The target is a heavy-metal-associated domain-containing protein from Bacillaceae.

Target sequence: MTEELTLYIKEAVDRSSIQNLESLLLKLNGVERALVDTQDGEVKITYDTNRISSTDVEETIRQNGFYLS

Starting antibody Fv, numbered sequentially along each chain: VH: QVQLQQSGPEVVKPGASVKMSCKASGYNFRVYQTHWVRQKPGQGLDWIGYILPIADFTDYDEKFKGKATLTSDTSTSTAYMELSSLRSEDTAVYYCARFPMYPGGPKAYDYWGQGTLVTVSS VL: DIVMTQSPDSLAVSLGERVTMNCKSSQSVYSSHFKRNLLAWYQQKPGQSPKLLIYWASTRASGVPDRFSGSGSGTDFTLTISSVQAEDVAVYYCQQSEKGYTFGGGTKLEIK

Modelled complex:
Amino acid sequence: MTEELTLYIKEAVDRSSIQNLESLLLKLNGVERALVDTQDGEVKITYDTNRISSTDVEETIRQNGFYLS
Amino acid sequence: QVQLQQSGPEVVKPGASVKMSCKASGYNFRVYQTHWVRQKPGQGLDWIGYILPIADFTDYDEKFKGKATLTSDTSTSTAYMELSSLRSEDTAVYYCARFPMYPGGPKAYDYWGQGTLVTVSS
Amino acid sequence: DIVMTQSPDSLAVSLGERVTMNCKSSQSVYSSHFKRNLLAWYQQKPGQSPKLLIYWASTRASGVPDRFSGSGSGTDFTLTISSVQAEDVAVYYCQQSEKGYTFGGGTKLEIK
Repeated sequence: MTEELTLYIKEAVDRSSIQNLESLLLKLNGVERALVDTQDGEVKITYDTNRISSTDVEETIRQNGFYLS
Repeated sequence: QVQLQQSGPEVVKPGASVKMSCKASGYNFRVYQTHWVRQKPGQGLDWIGYILPIADFTDYDEKFKGKATLTSDTSTSTAYMELSSLRSEDTAVYYCARFPMYPGGPKAYDYWGQGTLVTVSS
Repeated sequence: DIVMTQSPDSLAVSLGERVTMNCKSSQSVYSSHFKRNLLAWYQQKPGQSPKLLIYWASTRASGVPDRFSGSGSGTDFTLTISSVQAEDVAVYYCQQSEKGYTFGGGTKLEIK
């Protein structure tokens, strides 16, 4: 089952850090789309709930050094 | 309680391969990087590489590409390193260590395994 | 590759003395992403695994005694032990994690 998760990054980051996060998220088994909006820090992730949990997606973002609001 | 438990010592002949393990407990193993570090007798520390299980991602120091292969089993929270084509200069203690990247975390090796001694002797 | 150079290679001091040891990187280890110098210090006592002492150049890890302190920025870093204890006999390694994961050669501390 495909679902969408919307999260917000608290701090401004440079474009290369955001591109690295998007690339990492797309490597996760079960993540189909990942997009970070640099203007407001919105992260939209489309994922398969049978393959990955929203908790693991959130932890992965934190483990790459981003504060989530 | 965070713990990394490594497999026991290995004594092997030149040309052999060895696969050692690092079993993690007390944390969500699949979202943490597990790094491997070599220490030759009486010498310093050399970074080998890491694995991030949730992404099935590995990265290696250039001199260990083709020598070391990192894998993991998330169901047992265990990281593995296989060393191939062993030579006498590969005799060392091999450590696994956790590298947290979360905000406010150390971005350093906060927990280490006890090390696995590999002895390559003719 | 970032080269990490530690000095001195070894030193021997009396109990209670203040000790400084140095770590120099060939490039800045400051991370714009983390807004920190990604520089750590480890202690390795004889026969033991390394233990994290300092991260972010100057932050003490949990359970590390107050006599250990780190300082520096950019490329020049210092570990200080304000009053050396017998249990501080070890090799001390610095490590950067900004570009790769590179250790210094170590500084061996002995008690004379």

All structures and binding changes here are computed by a model, and none is measured.

What does heavy-chain Tyr102→His do in CDR-H3, where the tyrosine rests against the target's helical Gln63? The edit is predicted to be harmless but no improvement, so the starting antibody remains the working design. Histidine also lies against Gln63, suggesting that a smaller ring suffices.

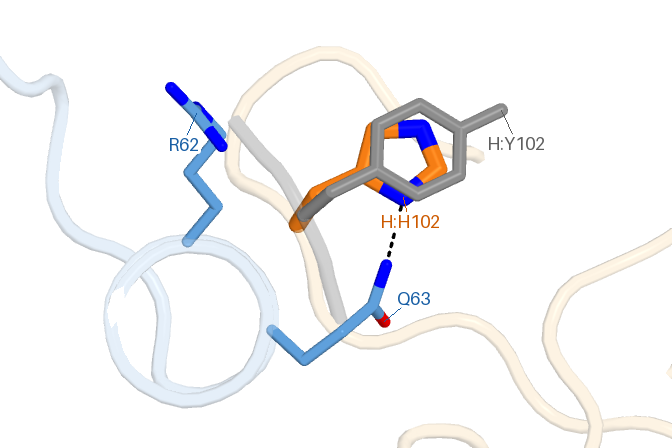
Heavy-chain Tyr102→His near the target's Arg62 and Gln63, with the old side chain gray, the new one orange and target residues blue. Only one of the repeated predictions is pictured each time, with dashes for its possible hydrogen bonds; the text counts only contacts that most of the models share.

How does heavy-chain Tyr102→Thr fare, removing the ring from that Gln63 contact? Computed binding holds steady, and tyrosine stays. Threonine touches the target's Arg62 as well as Gln63, so this contact apparently needs no aromatic group.

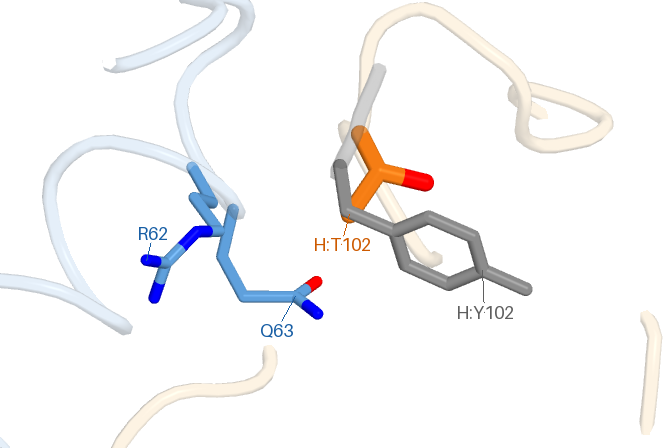
Heavy-chain Tyr102→Thr beside the target's Arg62 and Gln63.

What follows from heavy-chain Pro100→Phe, at a CDR-H3 position that only grazes the target's Gln63? Computed binding goes up, and this becomes the working design. Phenylalanine itself hardly reaches Gln63, but the heavy-chain Phe99 backbone now hydrogen-bonds to it. Heavy-chain Tyr102 gains contact with Arg62, while heavy-chain Val31 leaves Gln63. Replacing the constrained proline may let the loop settle better against the helix.

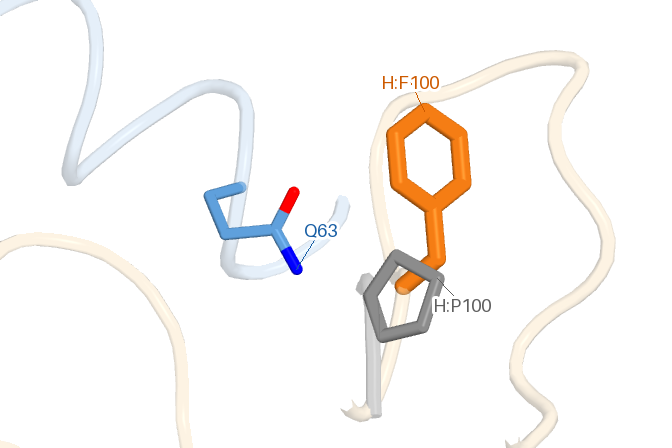
Heavy-chain Pro100→Phe with the target's Gln63.

Next door, Phe99 binds the target's Gln63 through its backbone, so what comes of heavy-chain Phe99→Ala? The edit is predicted to be damaging and is dropped. Alanine makes no stable target contact, and the heavy-chain Gly104 backbone loses its hydrogen bond to Tyr67. New heavy-chain contacts, Val31 with Thr60 and a Tyr32 hydrogen bond to Gln63, do not compensate. The ring probably supports the shape of CDR-H3.

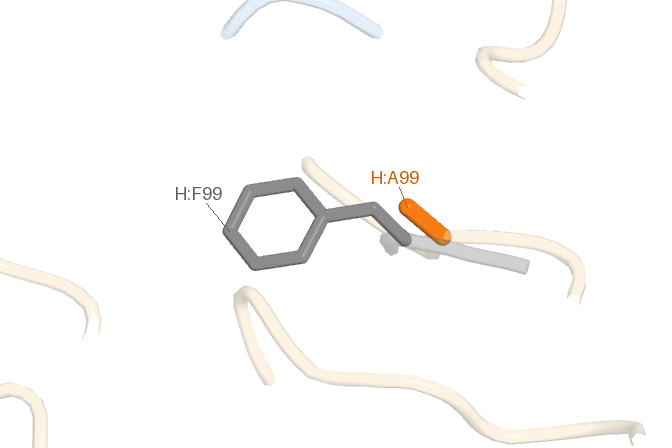
Heavy-chain Phe99→Ala, with no target residue near enough to draw.

What about heavy-chain Asp56→Glu, lengthening a CDR-H2 acid that hydrogen-bonds to Asn29 in a target loop? It is predicted to be tolerated, without benefit, and aspartate is retained. Glutamate keeps the bond and also leans on Asn29, so either length seems able to present the carboxylate.

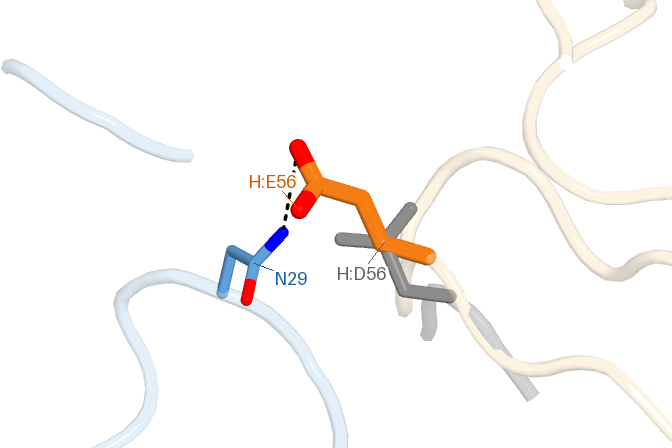
Heavy-chain Asp56→Glu next to the target's Asn29.

How does the complex respond to heavy-chain Val31→Asp + heavy-chain Tyr32→Met + light-chain Phe34→Met? The original residues, in CDR-H1 and CDR-L1, touch the target's Glu59, Gln63 and Gly65, respectively. This variant is expected to be a far weaker binder and is discarded. The model cannot place it reliably, so its contacts are unknown. Repulsion between the new aspartate and the target's Asp56 and Glu59 is plausible, as is a cost from losing the aromatic rings, but no edit can be singled out.

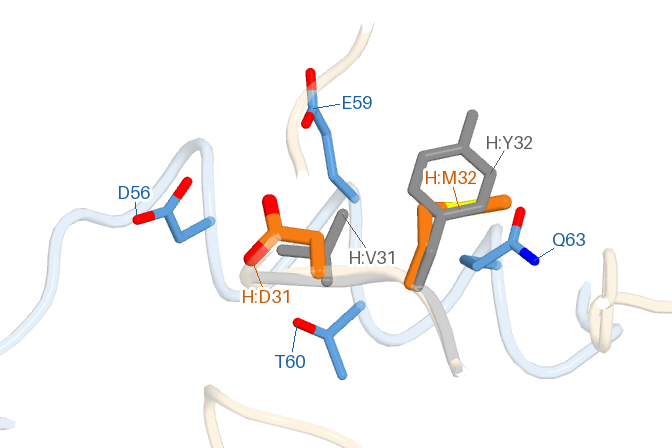
Heavy-chain Val31→Asp + Tyr32→Met, laid onto the earlier pose, near the target's Asp56, Glu59, Thr60 and Gln63.

What is the effect of heavy-chain Tyr102→Arg, now that the tyrosine lies against the target's Arg62 and Gln63? Computed binding is essentially unchanged, and the edit is left behind. Arginine keeps both contacts despite bringing positive charge close to Arg62. Its flexibility, or the nearby acidic Glu59, may soften the repulsion.

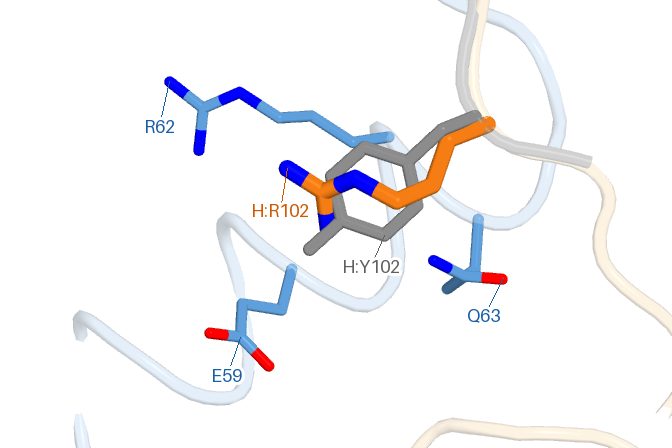
Heavy-chain Tyr102→Arg among the target's Glu59, Arg62 and Gln63.

Valine sits against the target's Glu59, so how does the slightly larger side chain of heavy-chain Val31→Ile do? The edit is predicted to be harmless, though no gain, and valine remains. Isoleucine preserves the contact, while Glu59 trades a hydrogen bond with heavy-chain Asn28 for one with heavy-chain Tyr102, perhaps an even exchange.

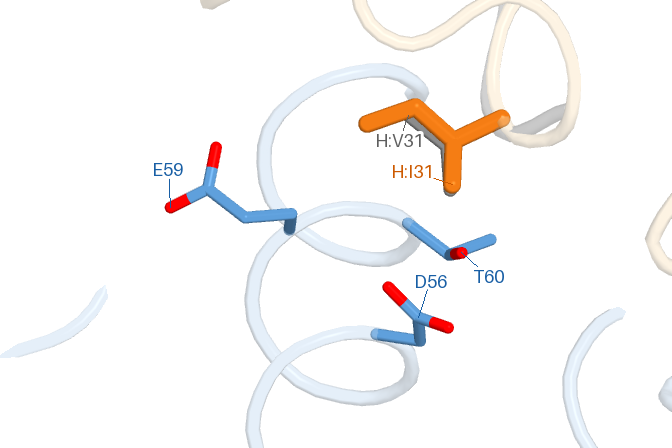
Heavy-chain Val31→Ile facing the target's Asp56, Glu59 and Thr60.

What happens with heavy-chain Gly104→Glu, where the CDR-H3 backbone hydrogen-bonds to the target's loop residue Tyr67? Computed binding stays about level, so the working design keeps glycine. Glutamate loses the bond and only brushes Tyr67, while light-chain His33 gains a contact with the target's Val13 that may offset the loss.

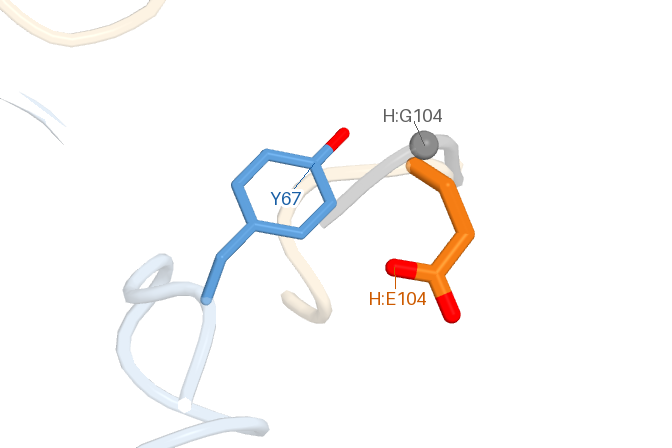
Heavy-chain Gly104→Glu beside the target's Tyr67.

What results from heavy-chain Arg30→Tyr + heavy-chain Tyr102→His + light-chain Ser32→Tyr? Arg30 in CDR-H1 forms a salt bridge with the target's Asp56, Tyr102 touches Arg62 and Gln63, and Ser32 in CDR-L1 skims Asp14. The combination is predicted to stabilize the complex and becomes the working design.

Heavy-chain Tyr30 gives up the salt bridge and only grazes Asn29, Arg51 and Asp56, while light-chain Tyr32 has no lasting target contact. Heavy-chain His102 keeps the old contacts and hydrogen-bonds to Gln63, and the heavy-chain Ile54 backbone gains a bond to Asn29. These bonds may explain the gain, but no single edit earns the credit; histidine alone was neutral in the starting antibody.

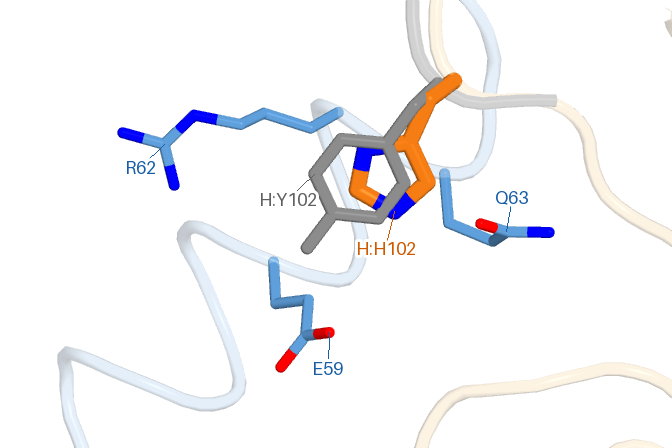
Heavy-chain Tyr102→His with the target's Glu59, Arg62 and Gln63.

How does heavy-chain Val31→Ile + Phe57→Leu + Pro103→Ile compare? Val31 touches the target's Asp56 and Glu59, Phe57 in CDR-H2 rests on the helical Lys27, and Pro103 in CDR-H3 nestles among Arg62, Gly65, Phe66 and Tyr67. The set is predicted to be tolerated, with no net advantage, and is not adopted. Ile31 keeps valine's contacts, Leu57 scarcely reaches Lys27, and Ile103 retains only Gly65 and Tyr67. Heavy-chain Asn28 also loses its bond to Glu59. A level result could conceal opposing effects.

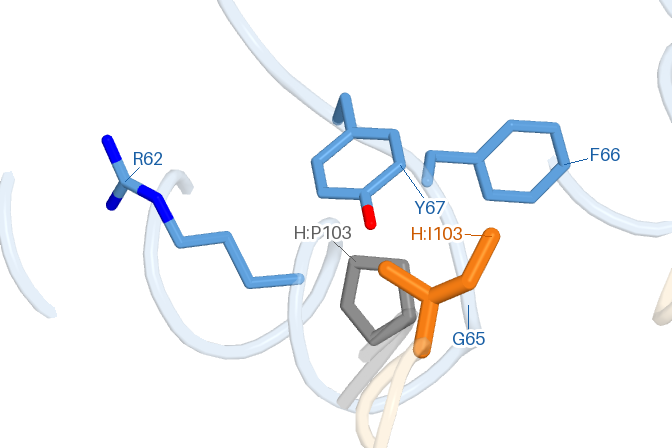
Heavy-chain Pro103→Ile by the target's Arg62, Gly65, Phe66 and Tyr67.

What does heavy-chain Pro103→Thr do alone, at that same junction of target helix and loop? Computed binding goes down, and proline stays. Like isoleucine, threonine holds Gly65 and Tyr67 but loses Arg62 and Phe66. Proline's compact, rigid ring probably fits best, and isoleucine's greater hydrophobicity or its accompanying edits may have cushioned the same loss.

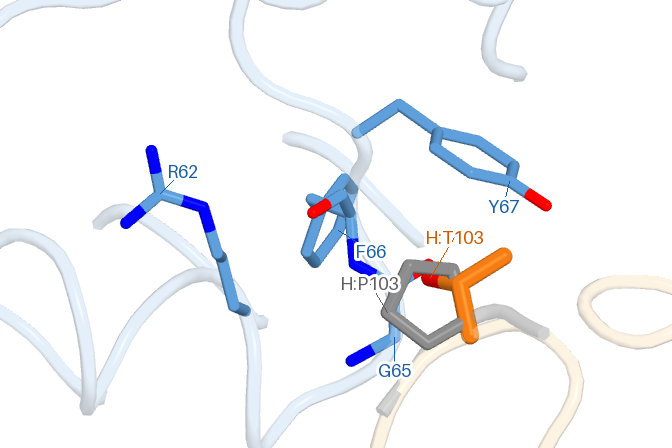
Heavy-chain Pro103→Thr with the target's Arg62, Gly65, Phe66 and Tyr67.

And heavy-chain Phe57→Leu by itself, replacing the ring that lies on the target's Lys27? It is predicted to be advantageous and joins the working design. Leucine makes only glancing contact with Lys27, and heavy-chain Asn28 loses its bond to Glu59, so the contacts do not explain the gain. The companion edits may have masked this benefit earlier.

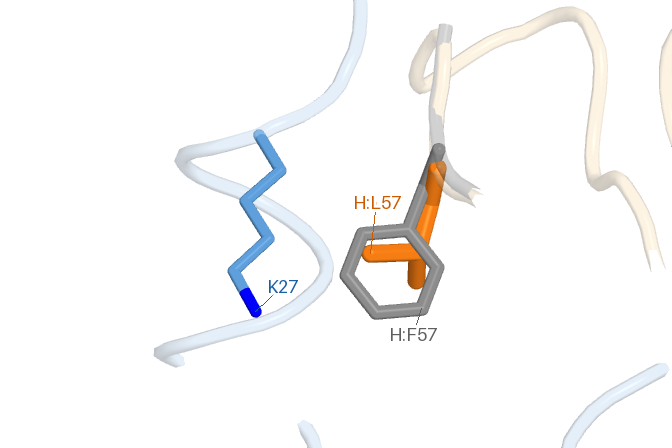
Heavy-chain Phe57→Leu next to the target's Lys27.

What comes of heavy-chain Met101→Leu, where the CDR-H3 methionine touches the target's Gln63 and Asn64 and makes a backbone-to-backbone hydrogen bond with Gly65? The edit is predicted to be harmful, and methionine is kept. Leucine preserves all these contacts, leaving the cause unclear. An unbranched, flexible side chain may simply fit the end of the helix better.

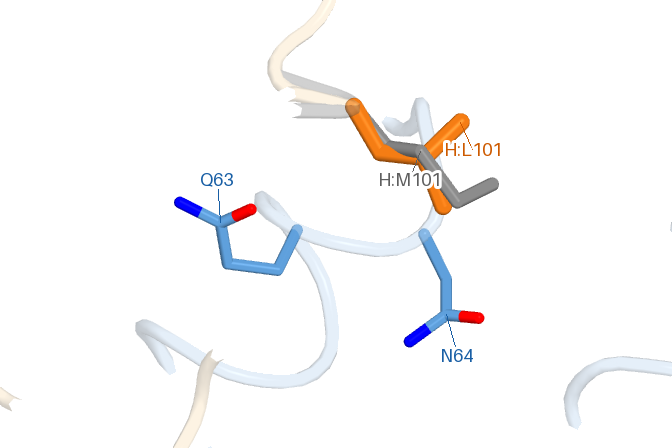
Heavy-chain Met101→Leu against the target's Gln63 and Asn64.

What is the effect of heavy-chain Asn28→Gly + Pro53→Phe + Leu57→Phe? Asn28 in CDR-H1 hydrogen-bonds to the target's Asp56, while Pro53 and Leu57 in CDR-H2 lightly touch Asn29 and Lys27, respectively. The variant is predicted to destabilize the complex severely and is set aside. Gly28 has no steady contact, Phe53 still only grazes Asn29, and Phe57 returns to Lys27. Heavy-chain Met101 also loses its Gln63 contact and its backbone bond to Gly65, suggesting a wider shift in the pose. Restoring Phe57 undoes a favorable edit, but the damage cannot be divided among the three.

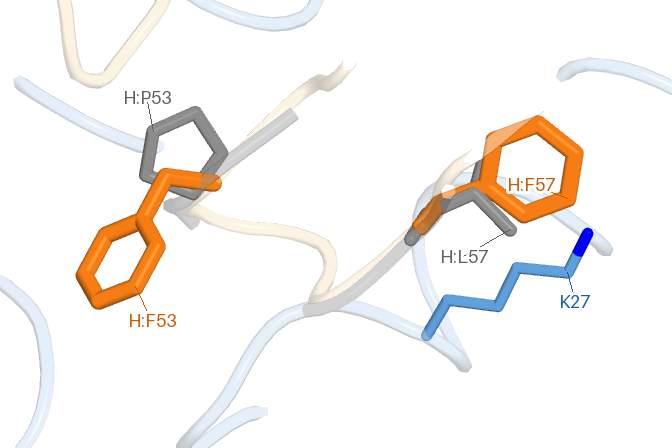
Heavy-chain Leu57→Phe + Pro53→Phe, with the target's Lys27.

The best design carries heavy-chain Arg30→Tyr + Phe57→Leu + Pro100→Phe + Tyr102→His and light-chain Ser32→Tyr. It has a confidently modelled interface and is expected to be a much stronger binder than the starting antibody.

Final sequence: VH: QVQLQQSGPEVVKPGASVKMSCKASGYNFYVYQTHWVRQKPGQGLDWIGYILPIADLTDYDEKFKGKATLTSDTSTSTAYMELSSLRSEDTAVYYCARFFMHPGGPKAYDYWGQGTLVTVSS VL: DIVMTQSPDSLAVSLGERVTMNCKSSQSVYSYHFKRNLLAWYQQKPGQSPKLLIYWASTRASGVPDRFSGSGSGTDFTLTISSVQAEDVAVYYCQQSEKGYTFGGGTKLEIK

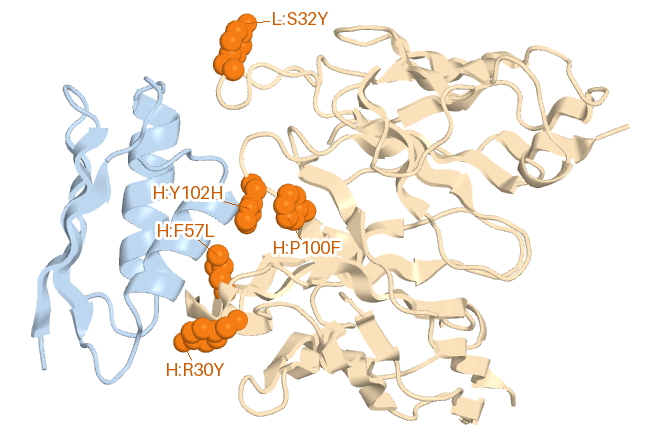
The final complex, with the target pale blue, the binder pale orange and side chains that differ from the start shown as orange spheres.

The predictions favor a binder whose CDR-H3 grips the target from Arg62 to Tyr67, with backbone hydrogen bonds to Gln63, Gly65 and Tyr67. On the heavy chain, that means phenylalanine at 99 and 100, probably for loop shape, flexible methionine at 101 and compact proline at 103. Position 102 accepts varied side chains, with histidine bonding to Glu59 in the final model. Light-chain His33 and Phe34 flank this patch at the target's Ser17, Gly65 and Phe66.

Elsewhere on the heavy chain, the favored design has Asn28 bonding to the target's Asp56, a small branched hydrophobe at 31 against Asp56 and Glu59, and Tyr32 on Gln63. Hydrophobic Ile54 covers Leu28 and Ile52, an acid at 56 bonds to Asn29, and leucine is preferred to phenylalanine at 57. The salt bridge from position 30 appears dispensable.

The predictions argue against heavy-chain Ala99, Leu101 and Thr103. They also warrant caution about an acid at heavy-chain 31, losing the rings at heavy-chain 32 and light-chain 34, and replacing heavy-chain Asn28 or Pro53, although those edits were tried only in combinations.